# Shaping a minibinder against a phosphohistidine phosphatase

The starting design is a helical minibinder of 63 residues that rests a loop and its second and third helices against a phosphohistidine phosphatase from Flavobacteriaceae. Every complex described here is a computed model, and every binding outcome is a prediction drawn from such models, not a measurement.

Target sequence: MKEIHLIRHAKSSWDLPLPDHKRPLAQRGIMDAMNVGKSLIEKQLNVEAVYCSPSERTRQTADIILNETALKRLPFHYVDDLYDFHGNGLLSVIKSLPDVYNSVMVFGHNHAITWFVNNYTSHYFDNVPTCGYLNISFPISSWNELQKGVLLNHLFPKDLR

Starting design: MTKEERLALFRKAYEIAKKNPEFFGGESLYNFARAARDDENGEETEEQIKPADDVSGFLEKLQ

Predicted structure:
Amino acid sequence: MKEIHLIRHAKSSWDLPLPDHKRPLAQRGIMDAMNVGKSLIEKQLNVEAVYCSPSERTRQTADIILNETALKRLPFHYVDDLYDFHGNGLLSVIKSLPDVYNSVMVFGHNHAITWFVNNYTSHYFDNVPTCGYLNISFPISSWNELQKGVLLNHLFPKDLR
Amino acid sequence: MTKEERLALFRKAYEIAKKNPEFFGGESLYNFARAARDDENGEETEEQIKPADDVSGFLEKLQ
Repeated sequence: MKEIHLIRHAKSSWDLPLPDHKRPLAQRGIMDAMNVGKSLIEKQLNVEAVYCSPSERTRQTADIILNETALKRLPFHYVDDLYDFHGNGLLSVIKSLPDVYNSVMVFGHNHAITWFVNNYTSHYFDNVPTCGYLNISFPISSWNELQKGVLLNHLFPKDLR
Repeated sequence: MTKEERLALFRKAYEIAKKNPEFFGGESLYNFARAARDDENGEETEEQIKPADDVSGFLEKLQ
């Protein structure tokens, strides 16, 4: 059984004309990430490693959530292919994860995340919002055997406000 | 802002984003297109309207 904790970055700021990958979080995004992180403490997550898109907005989201959940000590990896807006990069990364890990946390982007949950679970979301959290389990023993799983839980920041 | 003004904002944001891929990844392109569809269909667009309003000044700097 393999498990993914999938998080879309929090709301980014448009205050400065920065390249896309350098765009930081907005103040509301910082607050949403803190609130989601605090709520995730209660779930006592069993996460073994963290994989994060190298963009500034995913980096900042991961920094906040990992601090709130006391998961900063976990192995942490930036993965270029997680800077993905369609789904192929995200799918490729998940299929290539080390089999020593049974549960990982992944920080990424839309539309890849919405596409993934809609195609790899029986649930349908029109949109996974910024700072949206999805917990998905897969009936597989190796990541390269990835197939449809079960959405165990989801947590969206507007449900916490 | 009226429904027509919001739709025009999202359509303009989409066209500018298409022309400026260094500043707008595919995520922004999808968000603006979806917001225009949701506003047209009467779906809740609070999450999308705020980012589009925030981008208006940024878009002017790119014009």

In the binder's loop, F23 lies across target P17, L18 and P19, while the backbones of E22 and G25 hydrogen bond to target D20. Binder F24, together with V55 and F58 of helix 3, gathers around target W14. From helix 2, binder E27 reaches into a pocket lined by target R8, H9, R57 and H109, and binder Y30 leans on target H111. Farther out, binder R34 and E47 form salt bridges with target D126 and R28, respectively.

## Where the loop meets the helices

The first variant carries G25S, at the loop glycine whose backbone bonds to target D20. Predicted binding is stronger, and this becomes the best design so far. The serine rests against target F85, although the bond from this position to D20 and the bridge from binder E47 to target R28 drop out. A small side chain probably fills space that glycine leaves empty.

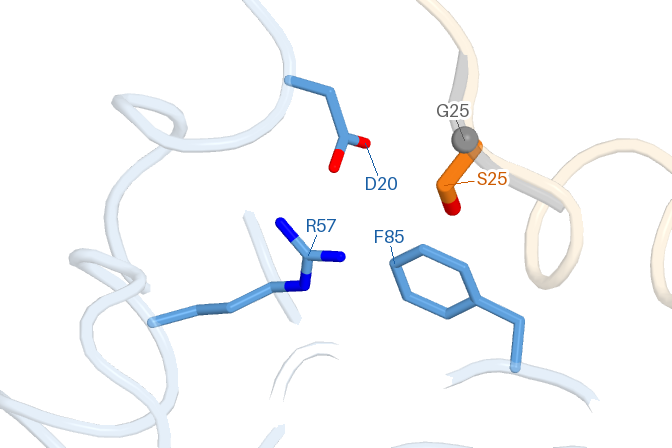
G25S beside target D20, R57 and F85, with the old side chain in gray, the new one in orange and target residues in blue. Dashes in these pictures mark polar contacts in a single prediction; some don't hold up in repeat predictions, and the text doesn't count them.

Y30S/D54F/K61V alters both contacting helices. Binder Y30 touches target H111, binder D54 lies against target W14, and binder K61 meets target P17 while hydrogen bonding to the backbone of target D15. Predicted binding is much weaker, and the variant has no reliable placement on the target. Valine cannot supply the lysine's hydrogen bond, but any of the replacements could be responsible.

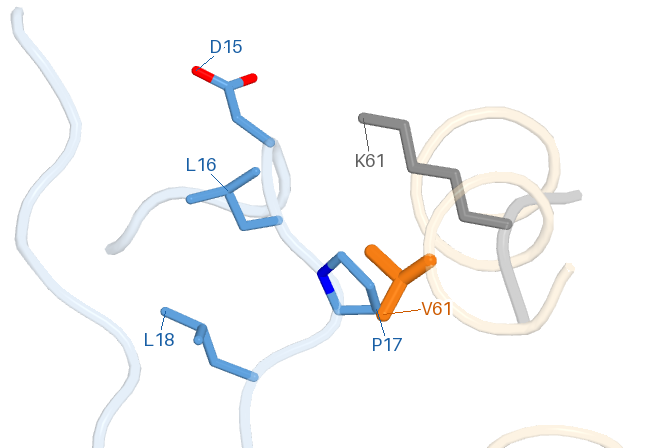
K61V, laid onto the earlier design's pose, near target D15, L16, P17 and L18.

G26F puts an aromatic ring at the start of helix 2, where glycine only grazes target F85. The result is far weaker predicted binding, with no well-defined complex. There may be too little room for so large a group.

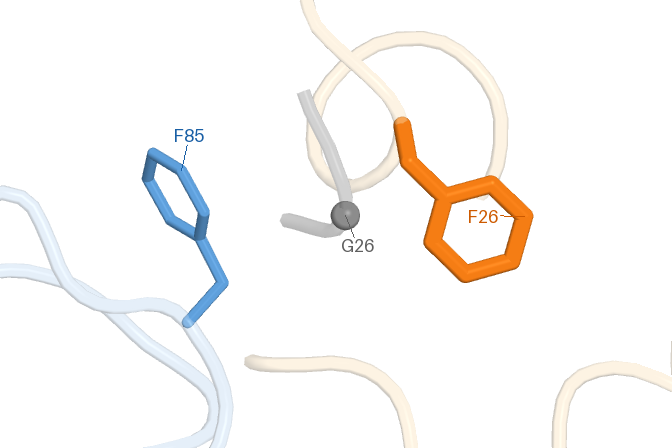
G26F beside target F85, shown in the earlier design's pose.

In E27K/K61R, one replacement changes the lysine that contacts target D15 and P17. The other changes the glutamate that forms salt bridges with target R8 and R57 and hydrogen bonds to target H9 and the N110 backbone. Predicted binding weakens sharply, and the binder's position becomes uncertain. Placing a positive charge between arginines is the likelier cause, though it is not tested alone.

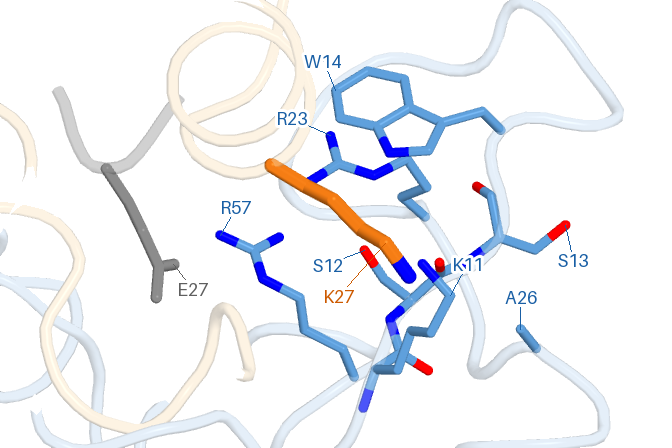
E27K overlaid on the earlier pose, with target K11, W14, R23 and R57 among the residues drawn.

G26N/P51L changes two marginal contacts, the glycine near target F85 and a helix 3 proline that brushes target K11. This variant is predicted to bind more strongly, and both replacements are carried forward. Binder N26 lies against target H86 and hydrogen bonds to it, while binder L51 just reaches target W14. The new bond may help, as may exchanging proline for a residue that favors helices.

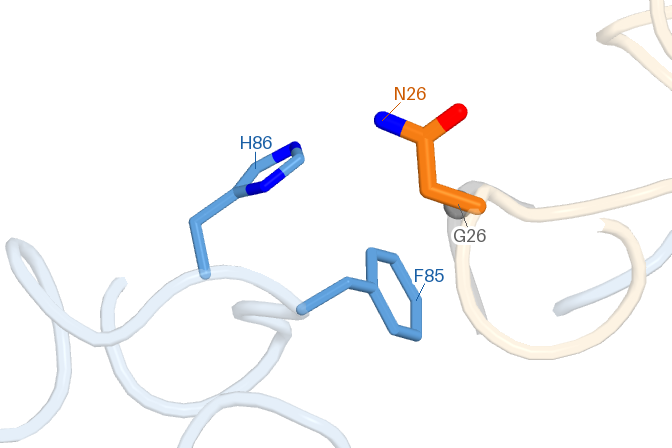
G26N next to target F85 and H86.

## The surface from target W14 to D20

S28H replaces a helix 2 serine in light contact with target W14, D20 and R23. Much weaker predicted binding follows, without a dependable bound arrangement. The serine probably occupies a gap too narrow for a histidine ring, so light contact need not mean spare room.

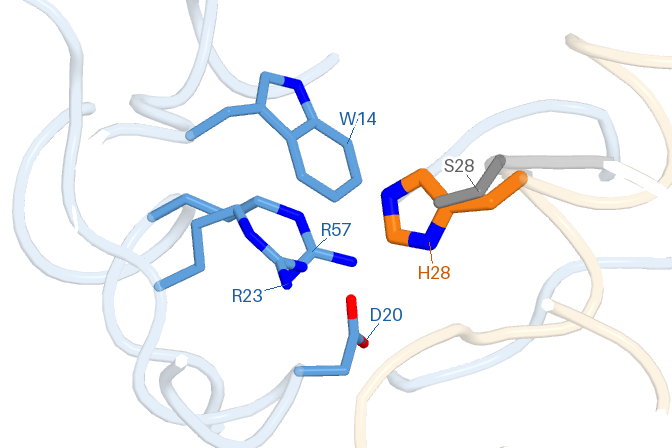
S28H among target W14, D20, R23 and R57.

F23H/F24Y makes both loop phenylalanines more polar, the first covering target P17, L18 and P19 and the second touching target W14. Binding is predicted to be far weaker, and no clear docking emerges. Histidine may cover the nonpolar stretch poorly, or the tyrosine hydroxyl may not fit beside the tryptophan.

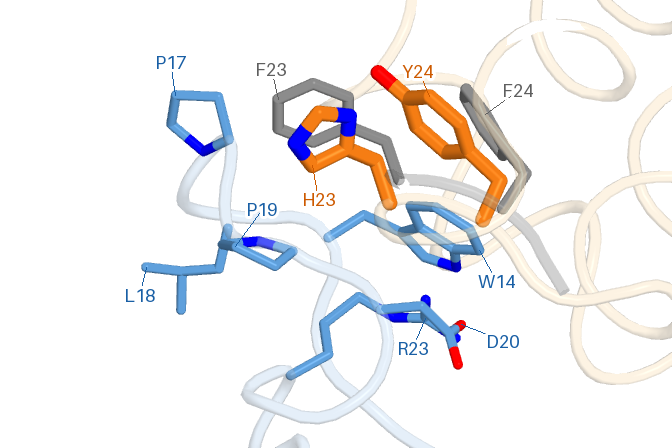
F23H/F24Y placed on the earlier pose, near target W14, P17, L18 and P19.

F23Y/N26G adds a hydroxyl to the ring over target P17, L18 and P19, and removes the asparagine that bonds to target H86. Predicted binding strengthens, so the best design so far now carries F23Y/G25S/P51L. Binder Y23 keeps the same partners, and the restored glycine again skims target F85. The bond to target H86 is gone, as is a salt bridge that binder E47 had made with target R161. These contacts do not explain the gain, but they suggest that the H86 bond is dispensable.

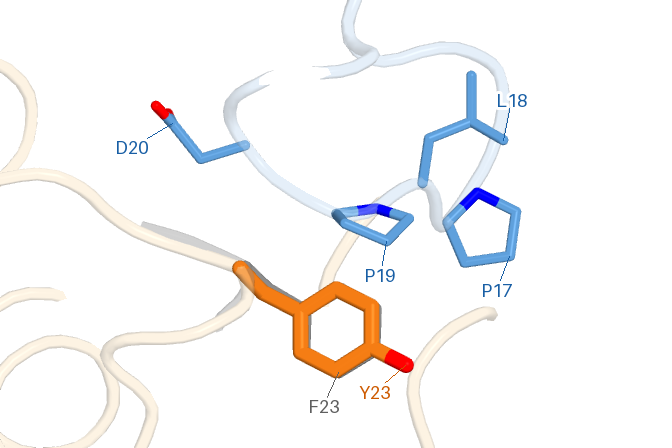
F23Y against target P17, L18, P19 and D20.

F58D puts an acid in place of the helix 3 ring that nestles among target W14, L16 and P17. Predicted binding falls steeply, leaving no trustworthy model of the contacts. The probable cost is twofold: nonpolar packing disappears, and a charge must give up water to sit on a greasy surface.

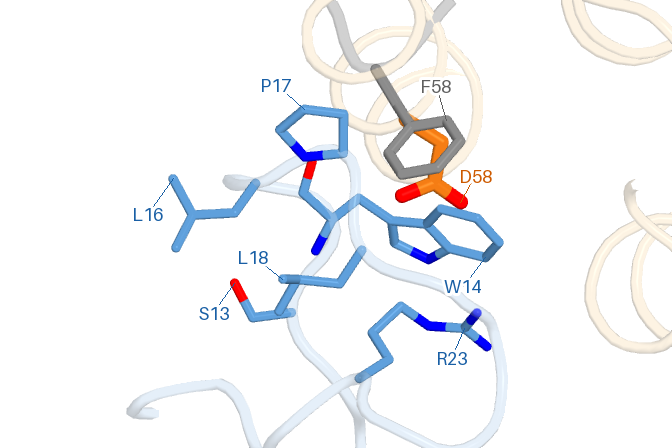
F58D in the earlier pose, with target W14, L16, P17 and their neighbors.

Y23Q/G26V exchanges the tyrosine on target P17 to P19 for glutamine, and the glycine near target F85 for valine. The pair gives much weaker predicted binding and no settled pose. Lost ring packing and crowding by the branched valine are both plausible, the latter in keeping with G26F.

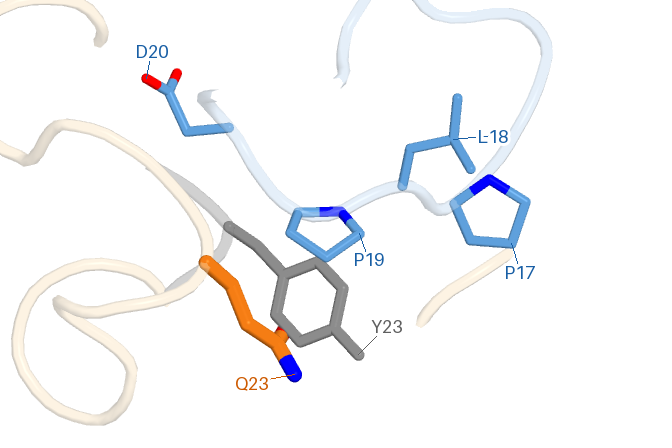
Y23Q superimposed on the earlier pose beside target P17 to D20.

## Helix 2 and the aromatic contacts

Y30A trims away a tyrosine that, in the best design so far, touches target H111 and hydrogen bonds to the backbone of target D126. Predicted binding is essentially unchanged, and the tyrosine stays. Alanine makes no lasting target contact, but binder E27 gains a hydrogen bond to target H109 and binder F32 settles against target W14. Either the tyrosine contributes little or these adjustments offset its loss.

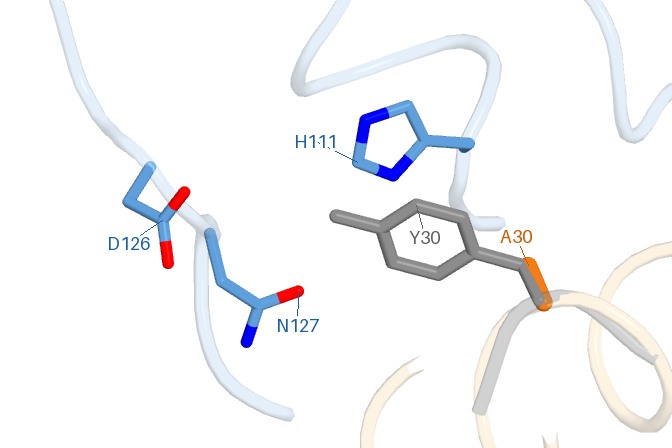
Y30A near target H111, D126 and N127.

Y23K/N31L brings lysine to the ring position over target P17 to P19, and leucine to a site where asparagine lightly touches target R8. Here predicted binding is far weaker, and the binder cannot be placed with confidence. Lysine may be a poor substitute for a flat ring, and leucine offers the arginine no polar partner.

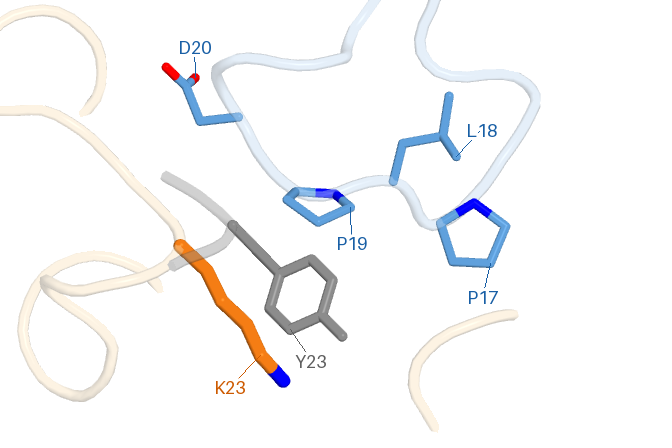
Y23K by target P17 to D20, drawn in the earlier pose.

Y23W/E27F/F58W enlarges the rings lying on target P17 to P19 and on target W14, L16 and P17, and swaps the glutamate between target R8 and R57 for phenylalanine. A large drop in predicted binding results, with no convincing complex. Losing the salt bridges could be enough, so neither tryptophan can be judged separately.

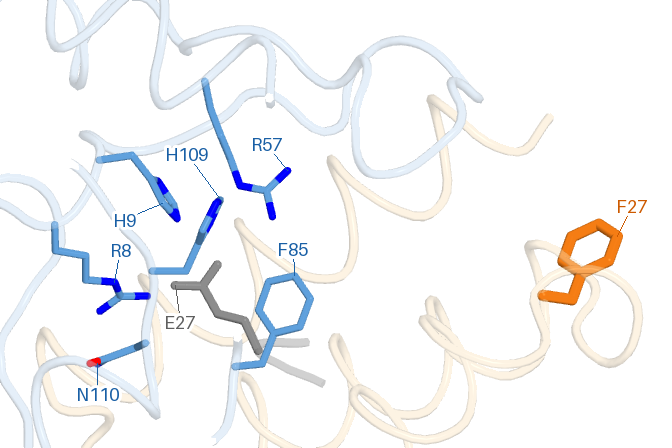
E27F set into the earlier pose among target R8, H9, R57, F85, H109 and N110.

Y23Q/S25F removes the ring covering target P17 to P19 and adds one where serine meets target F85. The prediction is for much weaker binding, and the bound geometry is unresolved. A space that suits serine may not hold phenylalanine, although the glutamine could also account for the loss.

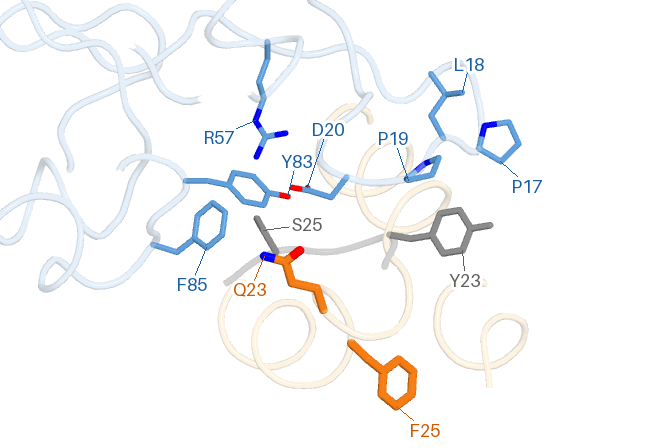
Y23Q/S25F on the earlier pose, with target P17 to D20, R57, Y83 and F85.

Y23L/F58Y changes both rings that flank target P17, one also touching target L18 and P19, the other target W14 and L16. Predicted binding weakens greatly, and no reliable fit appears. Leucine may lack the broad face that suits the prolines, or the new hydroxyl may be buried without a partner.

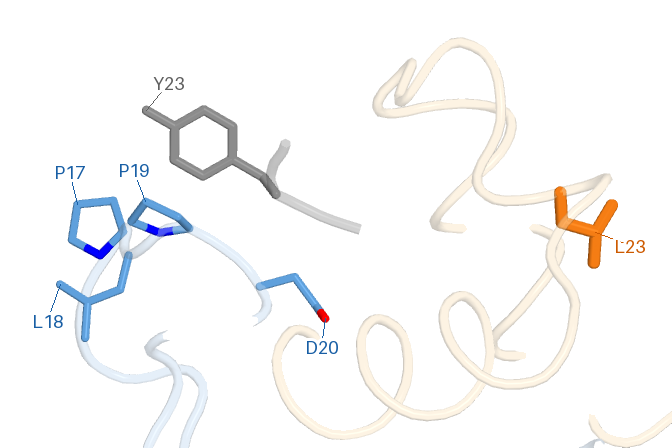
Y23L laid over the earlier pose alongside target P17 to D20.

## The polar rim of the interface

Y30S/K61E shortens the tyrosine contacting target H111 and D126, and reverses the charge of the lysine contacting target D15 and P17. This variant has far weaker predicted binding and an uncertain pose. Since alanine is tolerated at binder position 30, suspicion falls on K61E: glutamate cannot donate the lysine's hydrogen bond and may be repelled by target D15. However, both variants containing Y30S fare badly, and serine may also destabilize the helix.

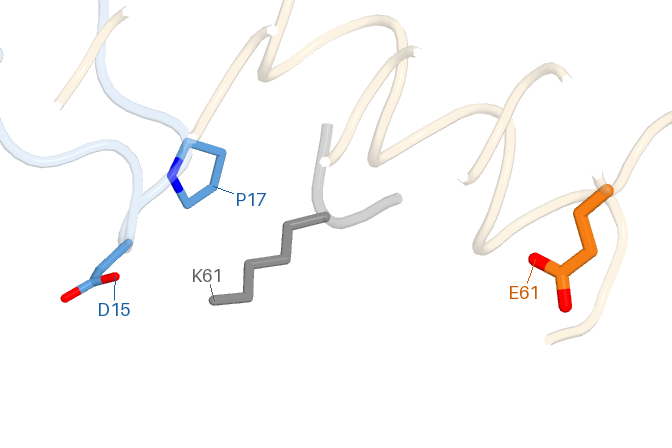
K61E with target D15 and P17, using the earlier design's pose.

Y30R/V55I puts arginine in place of the tyrosine by target H111 and D126, and slightly enlarges the valine against target W14. Predicted binding is again much weaker, with no dependable contacts to inspect. Isoleucine might crowd the tryptophan, or arginine might be unwelcome near the basic pocket; the variant cannot distinguish these.

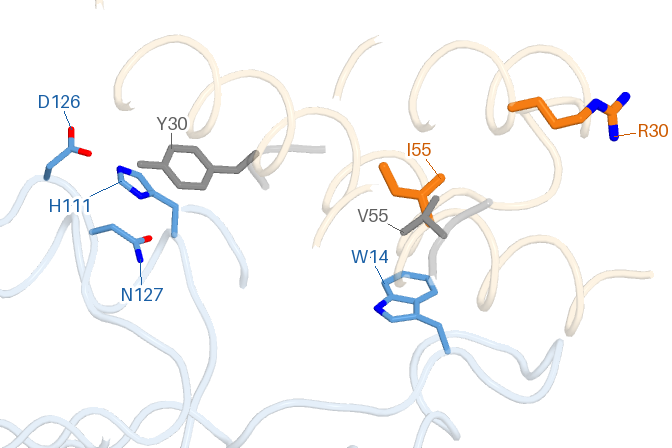
Y30R/V55I mapped onto the earlier pose, with target W14, H111, D126 and N127.

N31D/D39I/N41Y changes three residues of helix 2. Binder N31 only brushes target R8, while binder D39 and N41 have no persistent contact with the target. Stronger predicted binding makes this the best design so far. Binder D31 forms a salt bridge with target R8, the other two new residues still make no steady contact, and binder Y30 loses its hydrogen bond to target D126. The new charge pair is the most visible explanation, though the other replacements could act through the binder's fold.

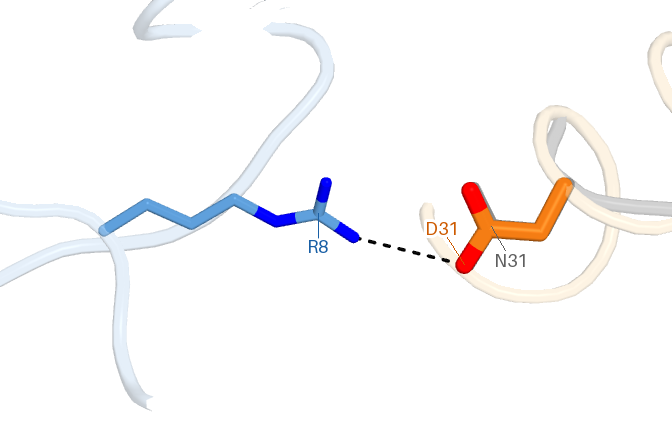
N31D beside target R8.

## The interface as a whole

The best design overall carries F23Y/G25S/N31D/D39I/N41Y/P51L. Its predicted binding is far stronger than that of the starting design, and its interface is modelled with confidence.

Final design: MTKEERLALFRKAYEIAKKNPEYFSGESLYDFARAARDIEYGEETEEQIKLADDVSGFLEKLQ

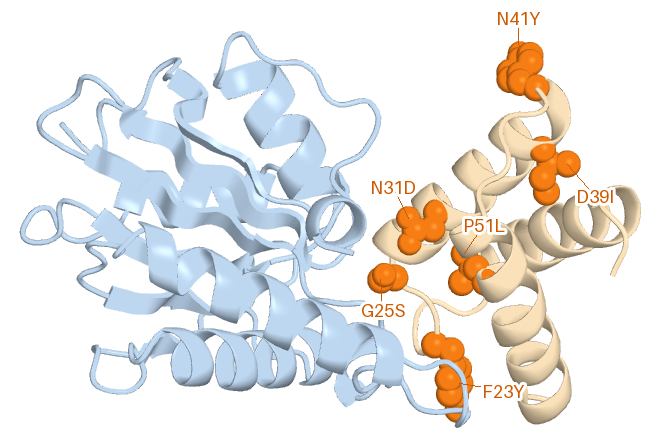
The whole final complex, with the target in pale blue, the binder in pale orange and side chains that differ from the start as orange spheres.

The predictions favor a binder that brings acids to the target's basic pocket and nonpolar side chains to the surface from target W14 to P19. At the pocket, binder E27 pairs with target R8 and R57, and binder D31 also engages R8. On the nonpolar surface, the favored binder residues are tyrosine or phenylalanine at position 23 and phenylalanine at 58, with F24, F32, L51, D54 and V55 helping to enclose target W14.

Around the edge, the best model keeps binder K61 on the backbone of target D15 and the binder's loop backbone bonded to target D20. Charges are complementary there too: binder R34 and R37 meet target D126, binder D54 meets target K11, and binder E47 meets target R161.

Where the chains come close, the predictions favor small binder residues: serine at 25 and 28, and glycine or asparagine at 26. Position 30 accepts alanine as well as tyrosine. The clearest things to avoid are rings at 26 or 28 and an acid at 58. With less certainty, because those replacements come only in combinations, the predictions also argue against giving up the acid at 27, the lysine at 61 or the six-membered ring at 23.